# Designing a minibinder against a RadC-like JAB domain-containing protein

The target was a RadC-like JAB domain-containing protein from Rathayibacter.

Target sequence: MTTERHHPLDPPESDTMTTLDHAAPAPHLDTPLLNAPLLNDRELRERVSSLIGPAYRRALWPIFLDRDGVQLPILYPVDGLPVHPDEEKTERIVAILAKAVAHQDVGSIAFALERPGRAFLGATDRVLARHLAAACHRRAIPLRALLLVHDEGVRVVAATEYAAATT

Starting minibinder sequence: MEEKLKKEAKELFKELGLPDVDVEVEVDKENGRIKATLYDEDGNYLASQRFYLFKNFSPAHAVVIFYFLFEELKEVFEEN

Folding the sequences together gives this model.
Amino acid sequence: MTTERHHPLDPPESDTMTTLDHAAPAPHLDTPLLNAPLLNDRELRERVSSLIGPAYRRALWPIFLDRDGVQLPILYPVDGLPVHPDEEKTERIVAILAKAVAHQDVGSIAFALERPGRAFLGATDRVLARHLAAACHRRAIPLRALLLVHDEGVRVVAATEYAAATT
Amino acid sequence: MEEKLKKEAKELFKELGLPDVDVEVEVDKENGRIKATLYDEDGNYLASQRFYLFKNFSPAHAVVIFYFLFEELKEVFEEN
């Protein structure tokens, strides 16, 4: 029944895919700052906060950085991710992202997970984060950071928050 | 600038073995943005995307990468 309705994996309408919404650009964000290297987690968090903002929907945002830490101008939200993590789909998404930028000078990828909710990384969020990190590792793509975009802002996620418990 | 971007994008599509889709490019100087719109061979709308002008990255490459992501990610979600 649900598969015969509007399928959530259909290509999104153009407004959902095109909205890096700066209908009125923030006074402190301009083009020269967009070309500045993102040298630490604070700068990366601030950039994501400026470009994506607080969460209003579920989306995964790949952020491509060159070898100097300068962001490539590719802001394509991946929506339609299943609520329950799917490692096969996650691997395919990372493979597609890597192929899309194979001819660019990409040094690393960061992911911003946008979803409504608190700053707490839930169980399904942690599984998705592990799948993303594993996919990047298998493909020898440096994972610069994972970020959570939540109801009140953006924070960087430490690897210990999603790694499987060990000793 | 728009004609040059279209020409550069079409050359990249050819070099990468991608279909010869029709691309419209609109430059928004006030906001430092480009809007790219993709149409299929029959002139049907496929998708559009806005992105910022980065001085150290070719807008034509951004358009090509946009097309590739649109097509490939669509296939991932449609195959389920």

All structures and binding outcomes here were computed predictions, and none was checked by experiment.

## 1. Phe54Ala and Phe77Tyr

With Phe54Ala and Phe77Tyr in place, the binder was predicted to bind about as well as the starting design, which remained the parent sequence. The binder's loop residue Phe54 had rested against target Leu34, Gln71, Leu72 and Pro73. In a different pose, alanine met target Leu29 and Pro73, forming a backbone hydrogen bond with the latter. On the binder's second helix, Tyr77 lost phenylalanine's contacts with target Val78, Gly80 and Ile93. The rearrangement may have offset these losses.

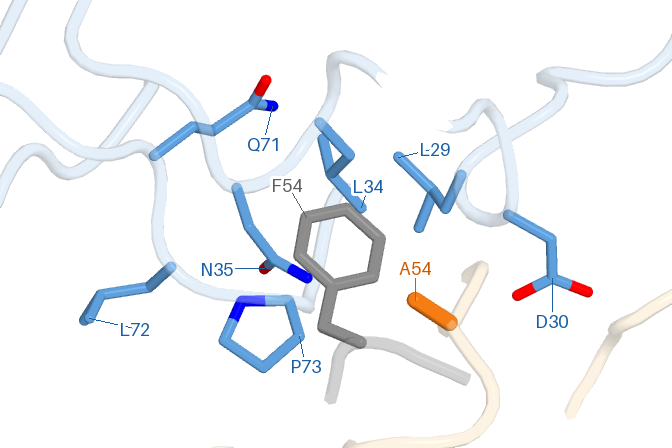
Phe54Ala, with the old side chain gray, the new one orange, and target Leu29, Leu34, Gln71, Leu72 and Pro73 among the blue residues. Only one of the repeated predictions is pictured each time, with dashes for its possible hydrogen bonds; some don't hold up in repeat predictions, and the text doesn't count them.

## 2. Phe57Met

For the Phe57Met variant, the predicted result was a gain in binding over the parent sequence. This loop position kept its contacts with target Leu72, Pro73 and Gln104 and added Ile74. As the pose shifted, binder Asn56 met target Leu72 and formed hydrogen bonds to Asp66 and the Gln71 backbone. Flexible methionine probably fitted this largely nonpolar stretch better than a rigid ring, letting the loop settle. The replacement was carried forward.

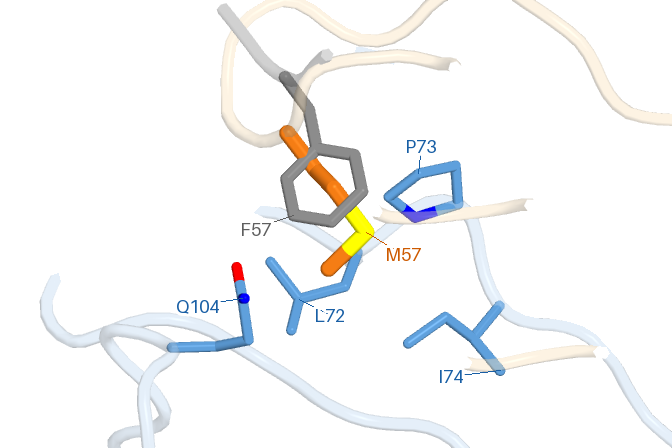
Phe57Met beside target Leu72, Pro73, Ile74 and Gln104, with the old binder laid onto the new pose.

## 3. Leu5Asn and Leu73Tyr

The Leu5Asn and Leu73Tyr variant's predicted engagement with the target faded sharply, and it was discarded. No reliable pose emerged. Binder Leu73, on the second helix, had sat against target Tyr76, Ile93 and Ile96, where tyrosine may have been too bulky or polar. Binder Leu5 had no lasting target contact, but asparagine could have destabilized the first helix, so either replacement might have been responsible.

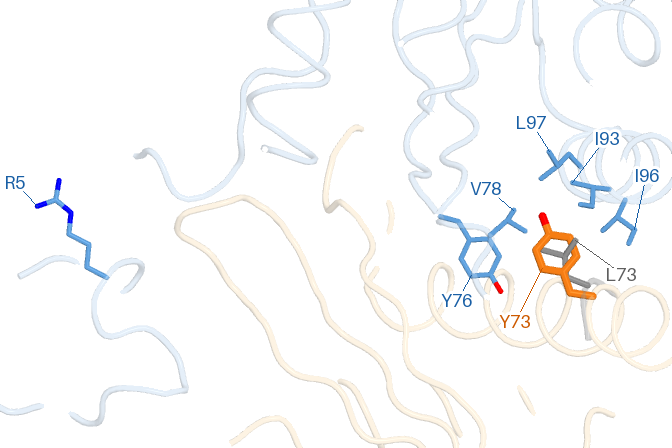
Leu73Tyr with target Tyr76, Val78, Ile93, Ile96 and Leu97.

## 4. Arg33Leu

Carrying Arg33Leu, the binder was expected to bind much as before, and the parent sequence stood. The pose shifted, but neither side chain at this second-strand position made a persistent target contact. That probably explained why removing the charge mattered so little.

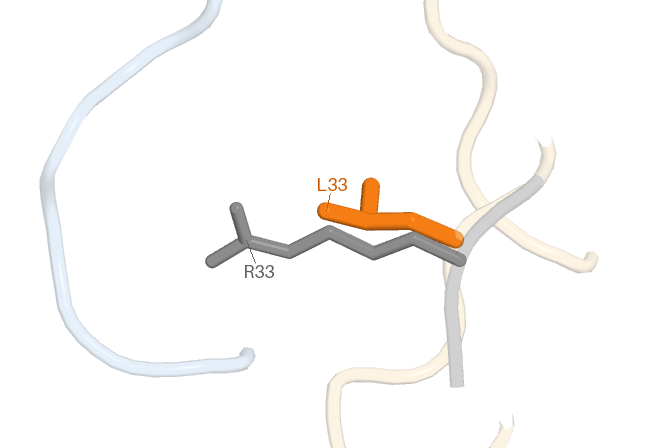
Arg33Leu, with the old binder laid onto the new pose and no target residue near enough to draw.

## 5. Arg50Phe

Binding was computed for the Arg50Phe variant, and the result was parity with the parent sequence, which was retained. Arg50, on the binder's third strand, had only grazed target Leu9, and phenylalanine found no regular partner. Binder Tyr52 reached target Leu51 in the shifted pose, without evident benefit. An aromatic ring presumably offered little without a surface to cover.

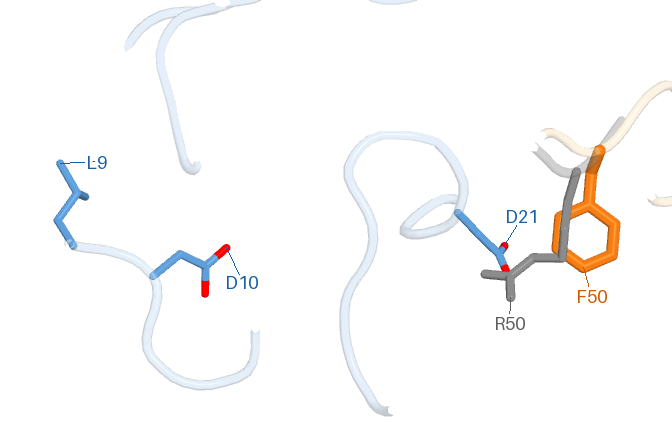
Arg50Phe with target Leu9, Asp10 and Asp21.

## 6. Ala62Glu and Glu79Val

The Ala62Glu and Glu79Val variant's modelled engagement fell steeply, and neither replacement was kept. The complex could not be placed with confidence. Valine could not preserve the salt bridge from Glu79, near the binder's C terminus, to target Arg92. Glutamate also put a charge on the second helix where Ala62 had brushed the target's nonpolar Pro73. Both were plausible costs, and the variant did not separate them.

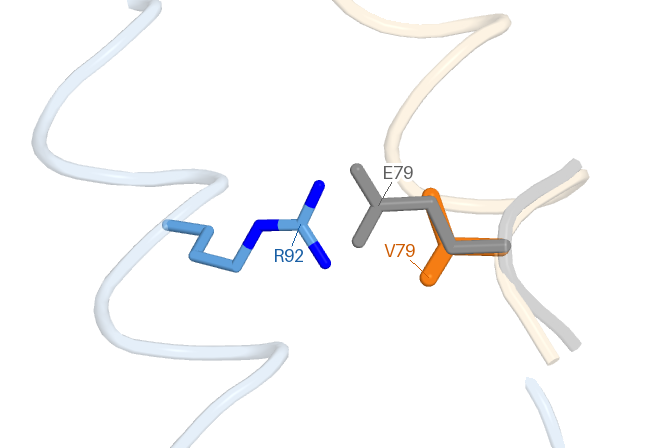
Glu79Val with target Arg92.

## 7. Leu73His

With Leu73His in place, the binder was predicted to bind far worse, and the parent sequence stayed. Again there was no trustworthy pose, this time after a single replacement. Leucine had occupied the hydrophobic patch formed by target Tyr76, Ile93 and Ile96. Histidine's flat, polar ring probably matched it poorly, since burying its nitrogens without hydrogen-bond partners is costly.

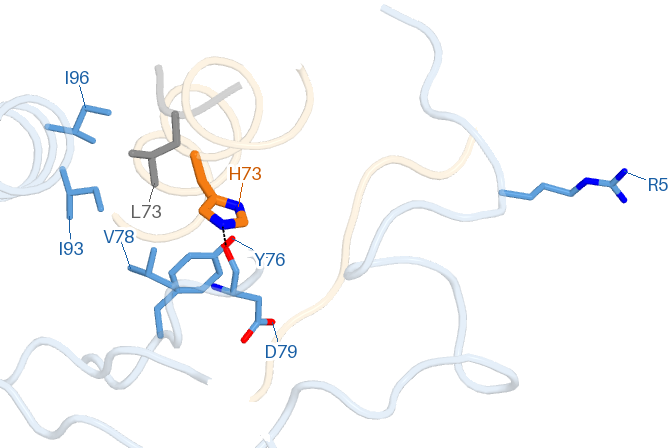
Leu73His with target Tyr76, Val78, Ile93 and Ile96.

## 8. Ser48Thr and Phe77Leu

For Ser48Thr with Phe77Leu, the computed result was a gain in binding, and both entered the parent sequence. Binder Phe77 had touched target Val78, Gly80, Leu81 and Ile93, whereas leucine kept only Val78 and Leu81. Neither serine nor threonine at binder position 48 held a target contact. In the shifted pose, binder Glu15, Leu16 and Tyr52 reached target His103, Lys99 and Asp30, respectively. Meanwhile binder Tyr52 left target Leu34, and binder Phe54 left target Gln71 and Leu72.

The smaller leucine may have let the helix reseat, or threonine, which favors strands, may have steadied the third strand. Neither could be credited alone.

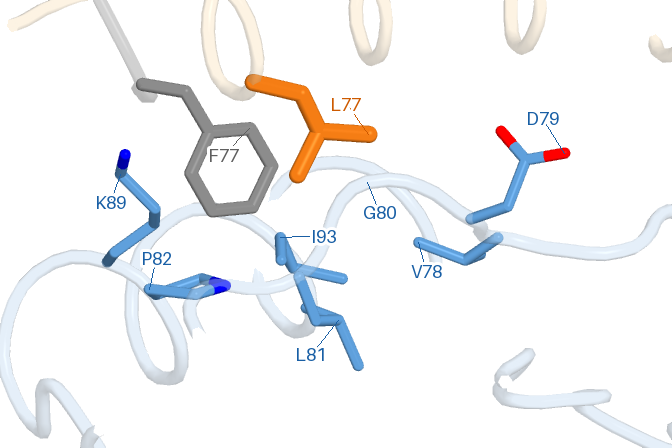
Phe77Leu with target Val78, Gly80, Leu81 and Ile93.

## 9. Lys35Tyr and Glu72Val

The Lys35Tyr and Glu72Val variant's predicted hold on the target weakened greatly, and it was dropped. On the binder's second strand, Tyr35 reached target Leu20 where lysine had lacked a partner. On the second helix, Glu72 had lain against target Ile96, and valine added Val78, Ile93 and Leu97. However, the recently gained contacts with target His103, Lys99 and Asp30 disappeared. Extra local packing may have come at the expense of the overall fit, and valine is also a poor helix former.

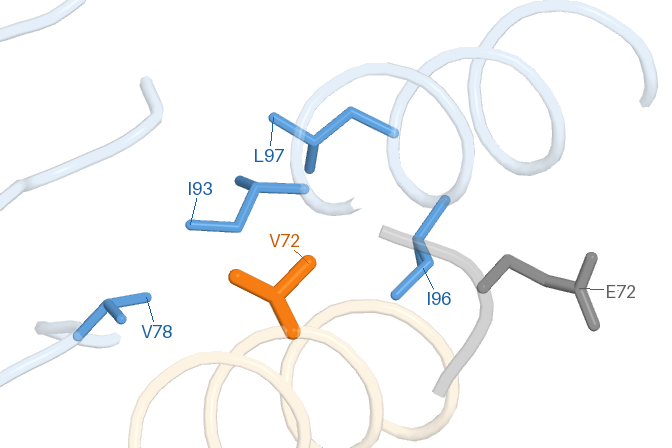
Glu72Val among target Val78, Ile93, Ile96 and Leu97, with the old binder laid onto the new pose.

## 10. Leu46Phe

With Leu46Phe, the binder was expected to bind worse, so leucine stayed. This third-strand position had made no sustained target contact, and phenylalanine reached target His7. Binder Tyr52 and Phe66 also picked up target Leu34 and Leu9, respectively. The shift cost the first helix its contacts with target His103 and Lys99, and broke the hydrogen bond from binder Leu53's backbone to target Asn35. Those losses apparently outweighed the additions.

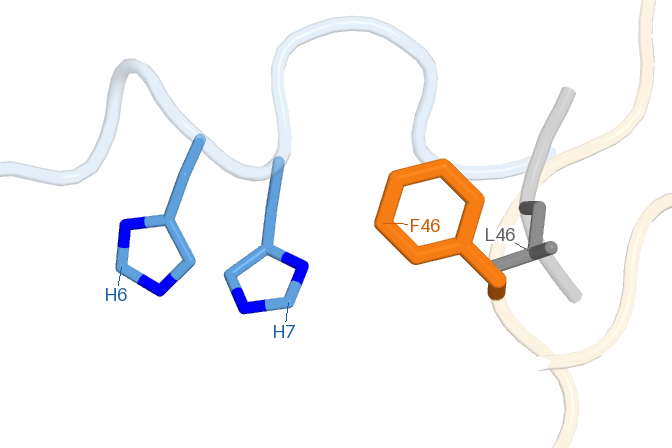
Leu46Phe with target His6 and His7.

## 11. Tyr52Trp

Binding was modelled for the Tyr52Trp variant, and it came out ahead of the parent sequence. On the binder's third strand, tyrosine had contacted target Asp30 and Thr31. Tryptophan spread across target Pro25, Thr31, Leu34, Gln71, Leu72 and Pro73 and hydrogen-bonded to Asn35. Its larger ring seemed well suited to bridging these separate stretches of the target chain.

The backbones of binder Asn31 and Gly32 gained hydrogen bonds to target Thr31, as did binder Arg33 to the target's Leu29 backbone. The first helix lost target His103 and Lys99, and binder Phe54 lost target Leu34. Trp52 was carried forward.

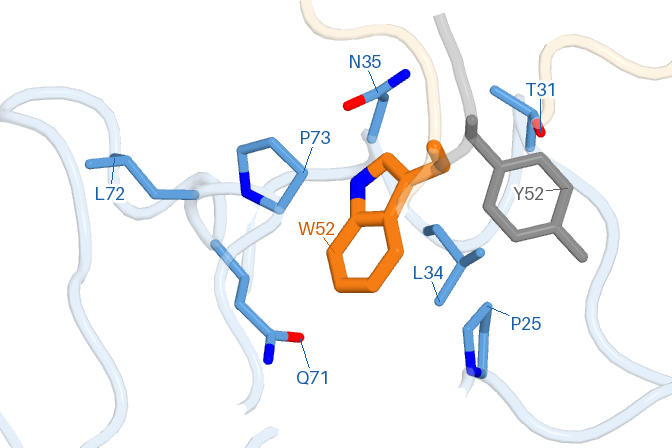
Tyr52Trp with target Pro25, Thr31, Leu34, Asn35 and Gln71 to Pro73, the old binder laid onto the new pose.

## 12. Arg50Met and Lys55Val

The Arg50Met and Lys55Val variant's predicted engagement remained steady, leaving the parent sequence unchanged. Binder Arg50 by now formed salt bridges with target Glu13 and Asp21, whereas methionine only skimmed Met17 and Leu20. In the binder's loop, Val55 brushed target Asn35 where lysine had no settled contact. Hydrogen bonds to target Leu29 and Thr31 were lost, while contacts with His103, Lys99 and Asp66 returned, perhaps an even exchange.

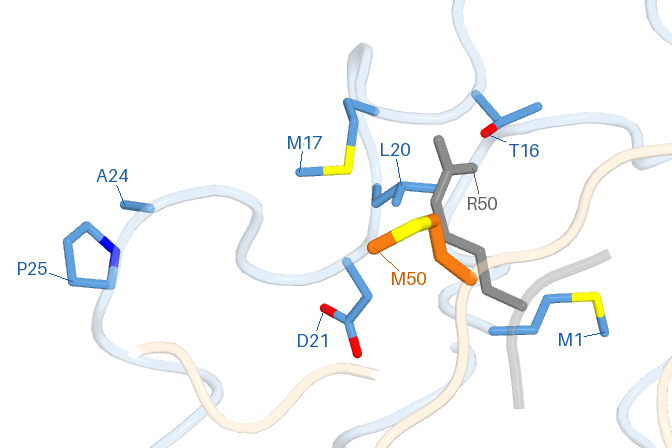
Arg50Met with target Met17, Leu20 and Asp21.

## 13. Ala62Asn and Leu73Met

With Ala62Asn and Leu73Met in place, the binder was predicted to bind much more weakly, and both were rejected. Methionine kept leucine's contacts with target Tyr76, Ile93 and Ile96 and added Val78 and Leu97. Binder Asn62 lightly touched target Pro73 and Ile74, where alanine had grazed Ile74. Elsewhere, binder Gly32, Arg33 and Trp52 lost their contacts with target Thr31. The local contacts did not explain so large a drop, although a polar asparagine beside a nonpolar surface may have contributed.

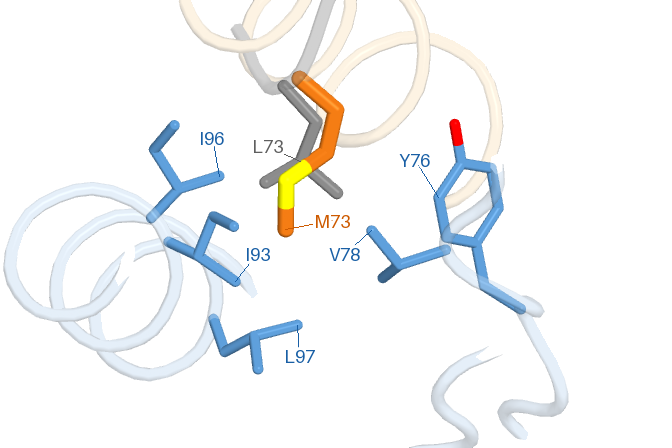
Leu73Met with target Tyr76, Val78, Ile93, Ile96 and Leu97.

## 14. Arg50Val

For the Arg50Val variant, computed binding was level with the parent sequence, which was kept. Valine gave up the salt bridges to target Glu13 and Asp21 and made no lasting contact itself. The binder again traded hydrogen bonds at target Leu29 and Thr31 for contacts with His103, Lys99 and Asp66. The salt bridges therefore seemed dispensable, as they often are when water competes for the charges.

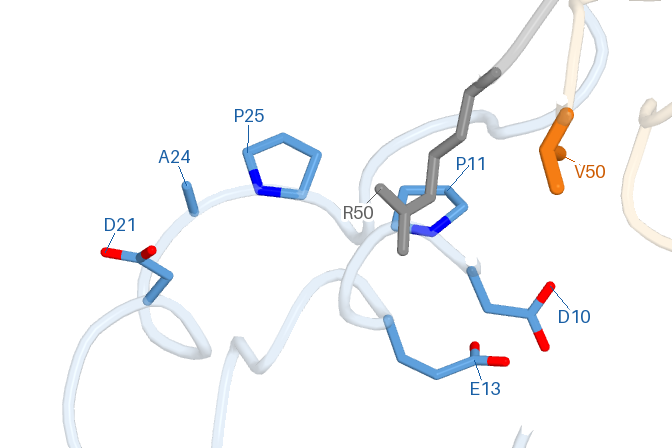
Arg50Val with target Pro11, Glu13 and Asp21.

## 15. Arg33Tyr and Glu72Asp

The Arg33Tyr and Glu72Asp variant's modelled engagement faded severely, and it was set aside. It gave no dependable pose. Binder Arg33 had hydrogen-bonded to target Thr31 and the Leu29 backbone, but other variants had lost those bonds without penalty. Suspicion thus fell, without proof, on aspartate, which is shorter and less helix-friendly than the glutamate that had lain against target Ile96.

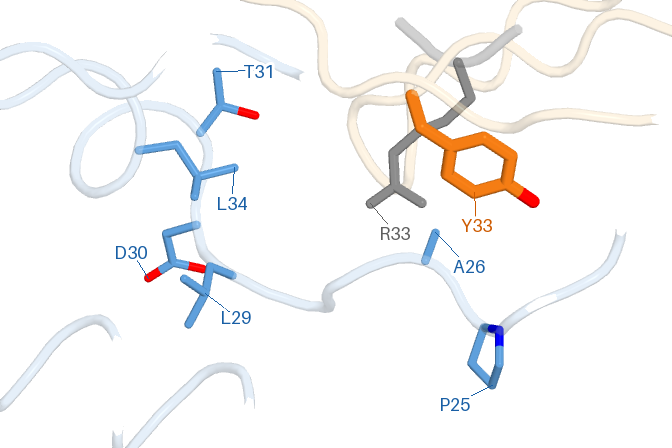
Arg33Tyr with target Leu29, Asp30 and Thr31.

## 16. Leu77Pro

Bearing Leu77Pro, the binder was expected to bind far worse, and leucine was retained. No convincing arrangement of the complex was found. Leucine had contacted target Val78 and Leu81 from the end of the second helix. Proline lacks a backbone amide hydrogen, so it probably distorted that turn as well as shortening the hydrophobic side chain's reach.

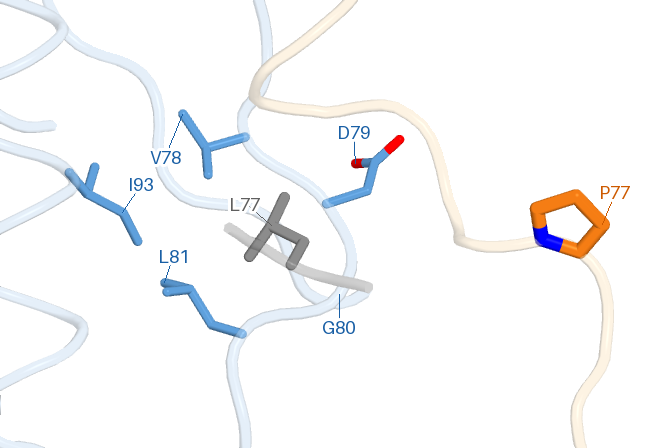
Leu77Pro near target Val78, Gly80, Leu81 and Ile93, with the variant laid onto the earlier design's pose.

## 17. Arg50Glu and Lys55Tyr

For Arg50Glu with Lys55Tyr, the predicted result was stronger binding than the parent sequence, and both were adopted. Binder Glu50 lost arginine's salt bridges to target Glu13 and Asp21 and only grazed Asp15. Binder Tyr55 settled against target Asn35, where lysine had made no stable contact. Binder Leu16 and Tyr45 gained target Lys99 and Pro11, respectively, and binder Asn56 regained its hydrogen bond to target Asp66, while bonds to target Leu29 and Thr31 were lost.

Since earlier replacements of Arg50 had been neutral, the tyrosine ring was an attractive explanation, but it was never tested alone.

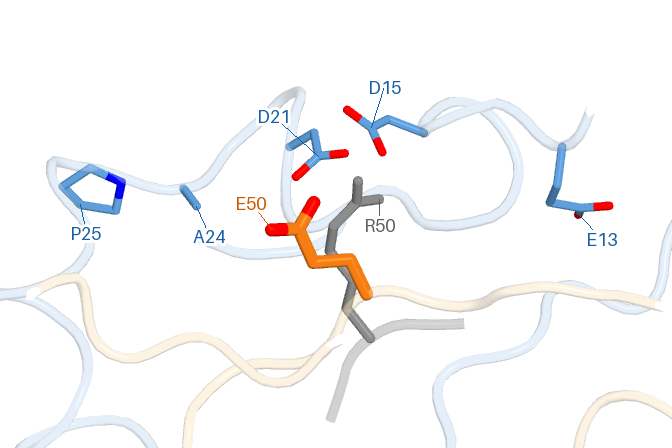
Arg50Glu with target Glu13, Asp15 and Asp21.

## 18. Gln49Met and Glu50Phe

The Gln49Met and Glu50Phe variant's predicted engagement dropped steeply, and the parent sequence stood. On the binder's third strand, Met49 brushed target Ile74 and Leu75, where glutamine had no persistent contact in the parent sequence. Binder Phe50 exchanged glutamate's slight touch on target Asp15 for a backbone-to-backbone hydrogen bond with Leu75.

Binder Phe54 gained target Asn35 and Val70, but binder Leu16, Tyr45 and Tyr55 lost target Lys99, Pro11 and Asn35, respectively. Phe50 had been tolerated earlier, so the harm may have come from methionine, the loss of glutamate or the changed surroundings.

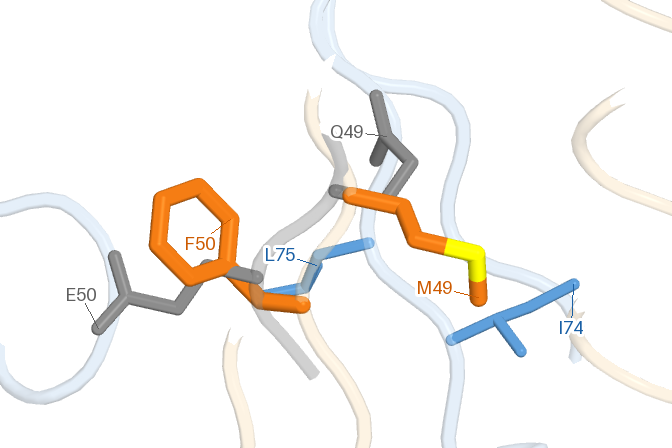
Gln49Met and Glu50Phe with target Ile74 and Leu75, the old binder laid onto the new pose.

## The final design and what the predictions favored

The best design was variant 17, which carried Ser48Thr, Arg50Glu, Tyr52Trp, Lys55Tyr, Phe57Met and Phe77Leu. It was predicted to bind far better than the starting design, with a confidently modelled interface.

Final sequence: MEEKLKKEAKELFKELGLPDVDVEVEVDKENGRIKATLYDEDGNYLATQEFWLFYNMSPAHAVVIFYFLFEELKEVLEEN

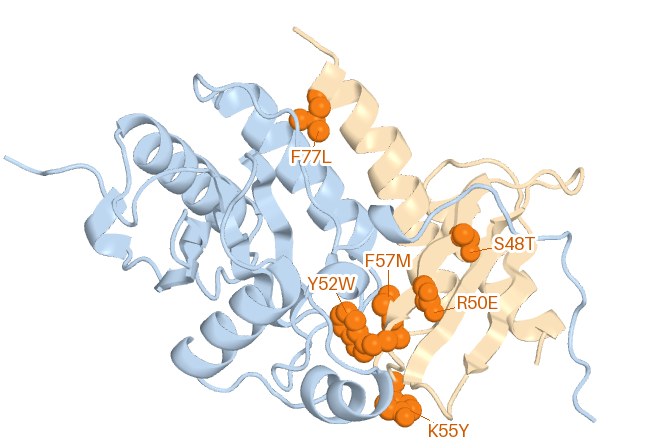
The final complex, with the target pale blue, the binder pale orange and side chains differing from the start as orange spheres.

The predictions favored a hydrophobic face on the binder's second helix. Its Ile65, Phe66, Phe68, Leu69, Phe70, Leu73 and Leu77 covered a target surface centered on Ile74, Tyr76, Val78, Ile93, Ile96 and Ala100. The best designs had leucine at binder positions 73 and 77, with Glu72 against target Ile96 and Glu79 paired with target Arg92, although neither glutamate was replaced alone.

They also favored a third strand and loop fitted around target Gln71 to Ile74, Leu34 and Asn35. Here the binder did best with a broad tryptophan at 52 and a flexible methionine at 57, supported by hydrogen-bonding Asn56 and possibly Tyr55. Binder position 50 accepted varied side chains and needed no salt bridge.

The clearest things to avoid in the binder were a polar ring at 73, proline at 77 and, less severely, phenylalanine at 46. Larger polar residues at 62 and shorter residues at 72 were also suspect, though seen only in paired replacements. Added local contacts were no guarantee of better predicted binding, which seemed to depend on the helix and loop staying seated together.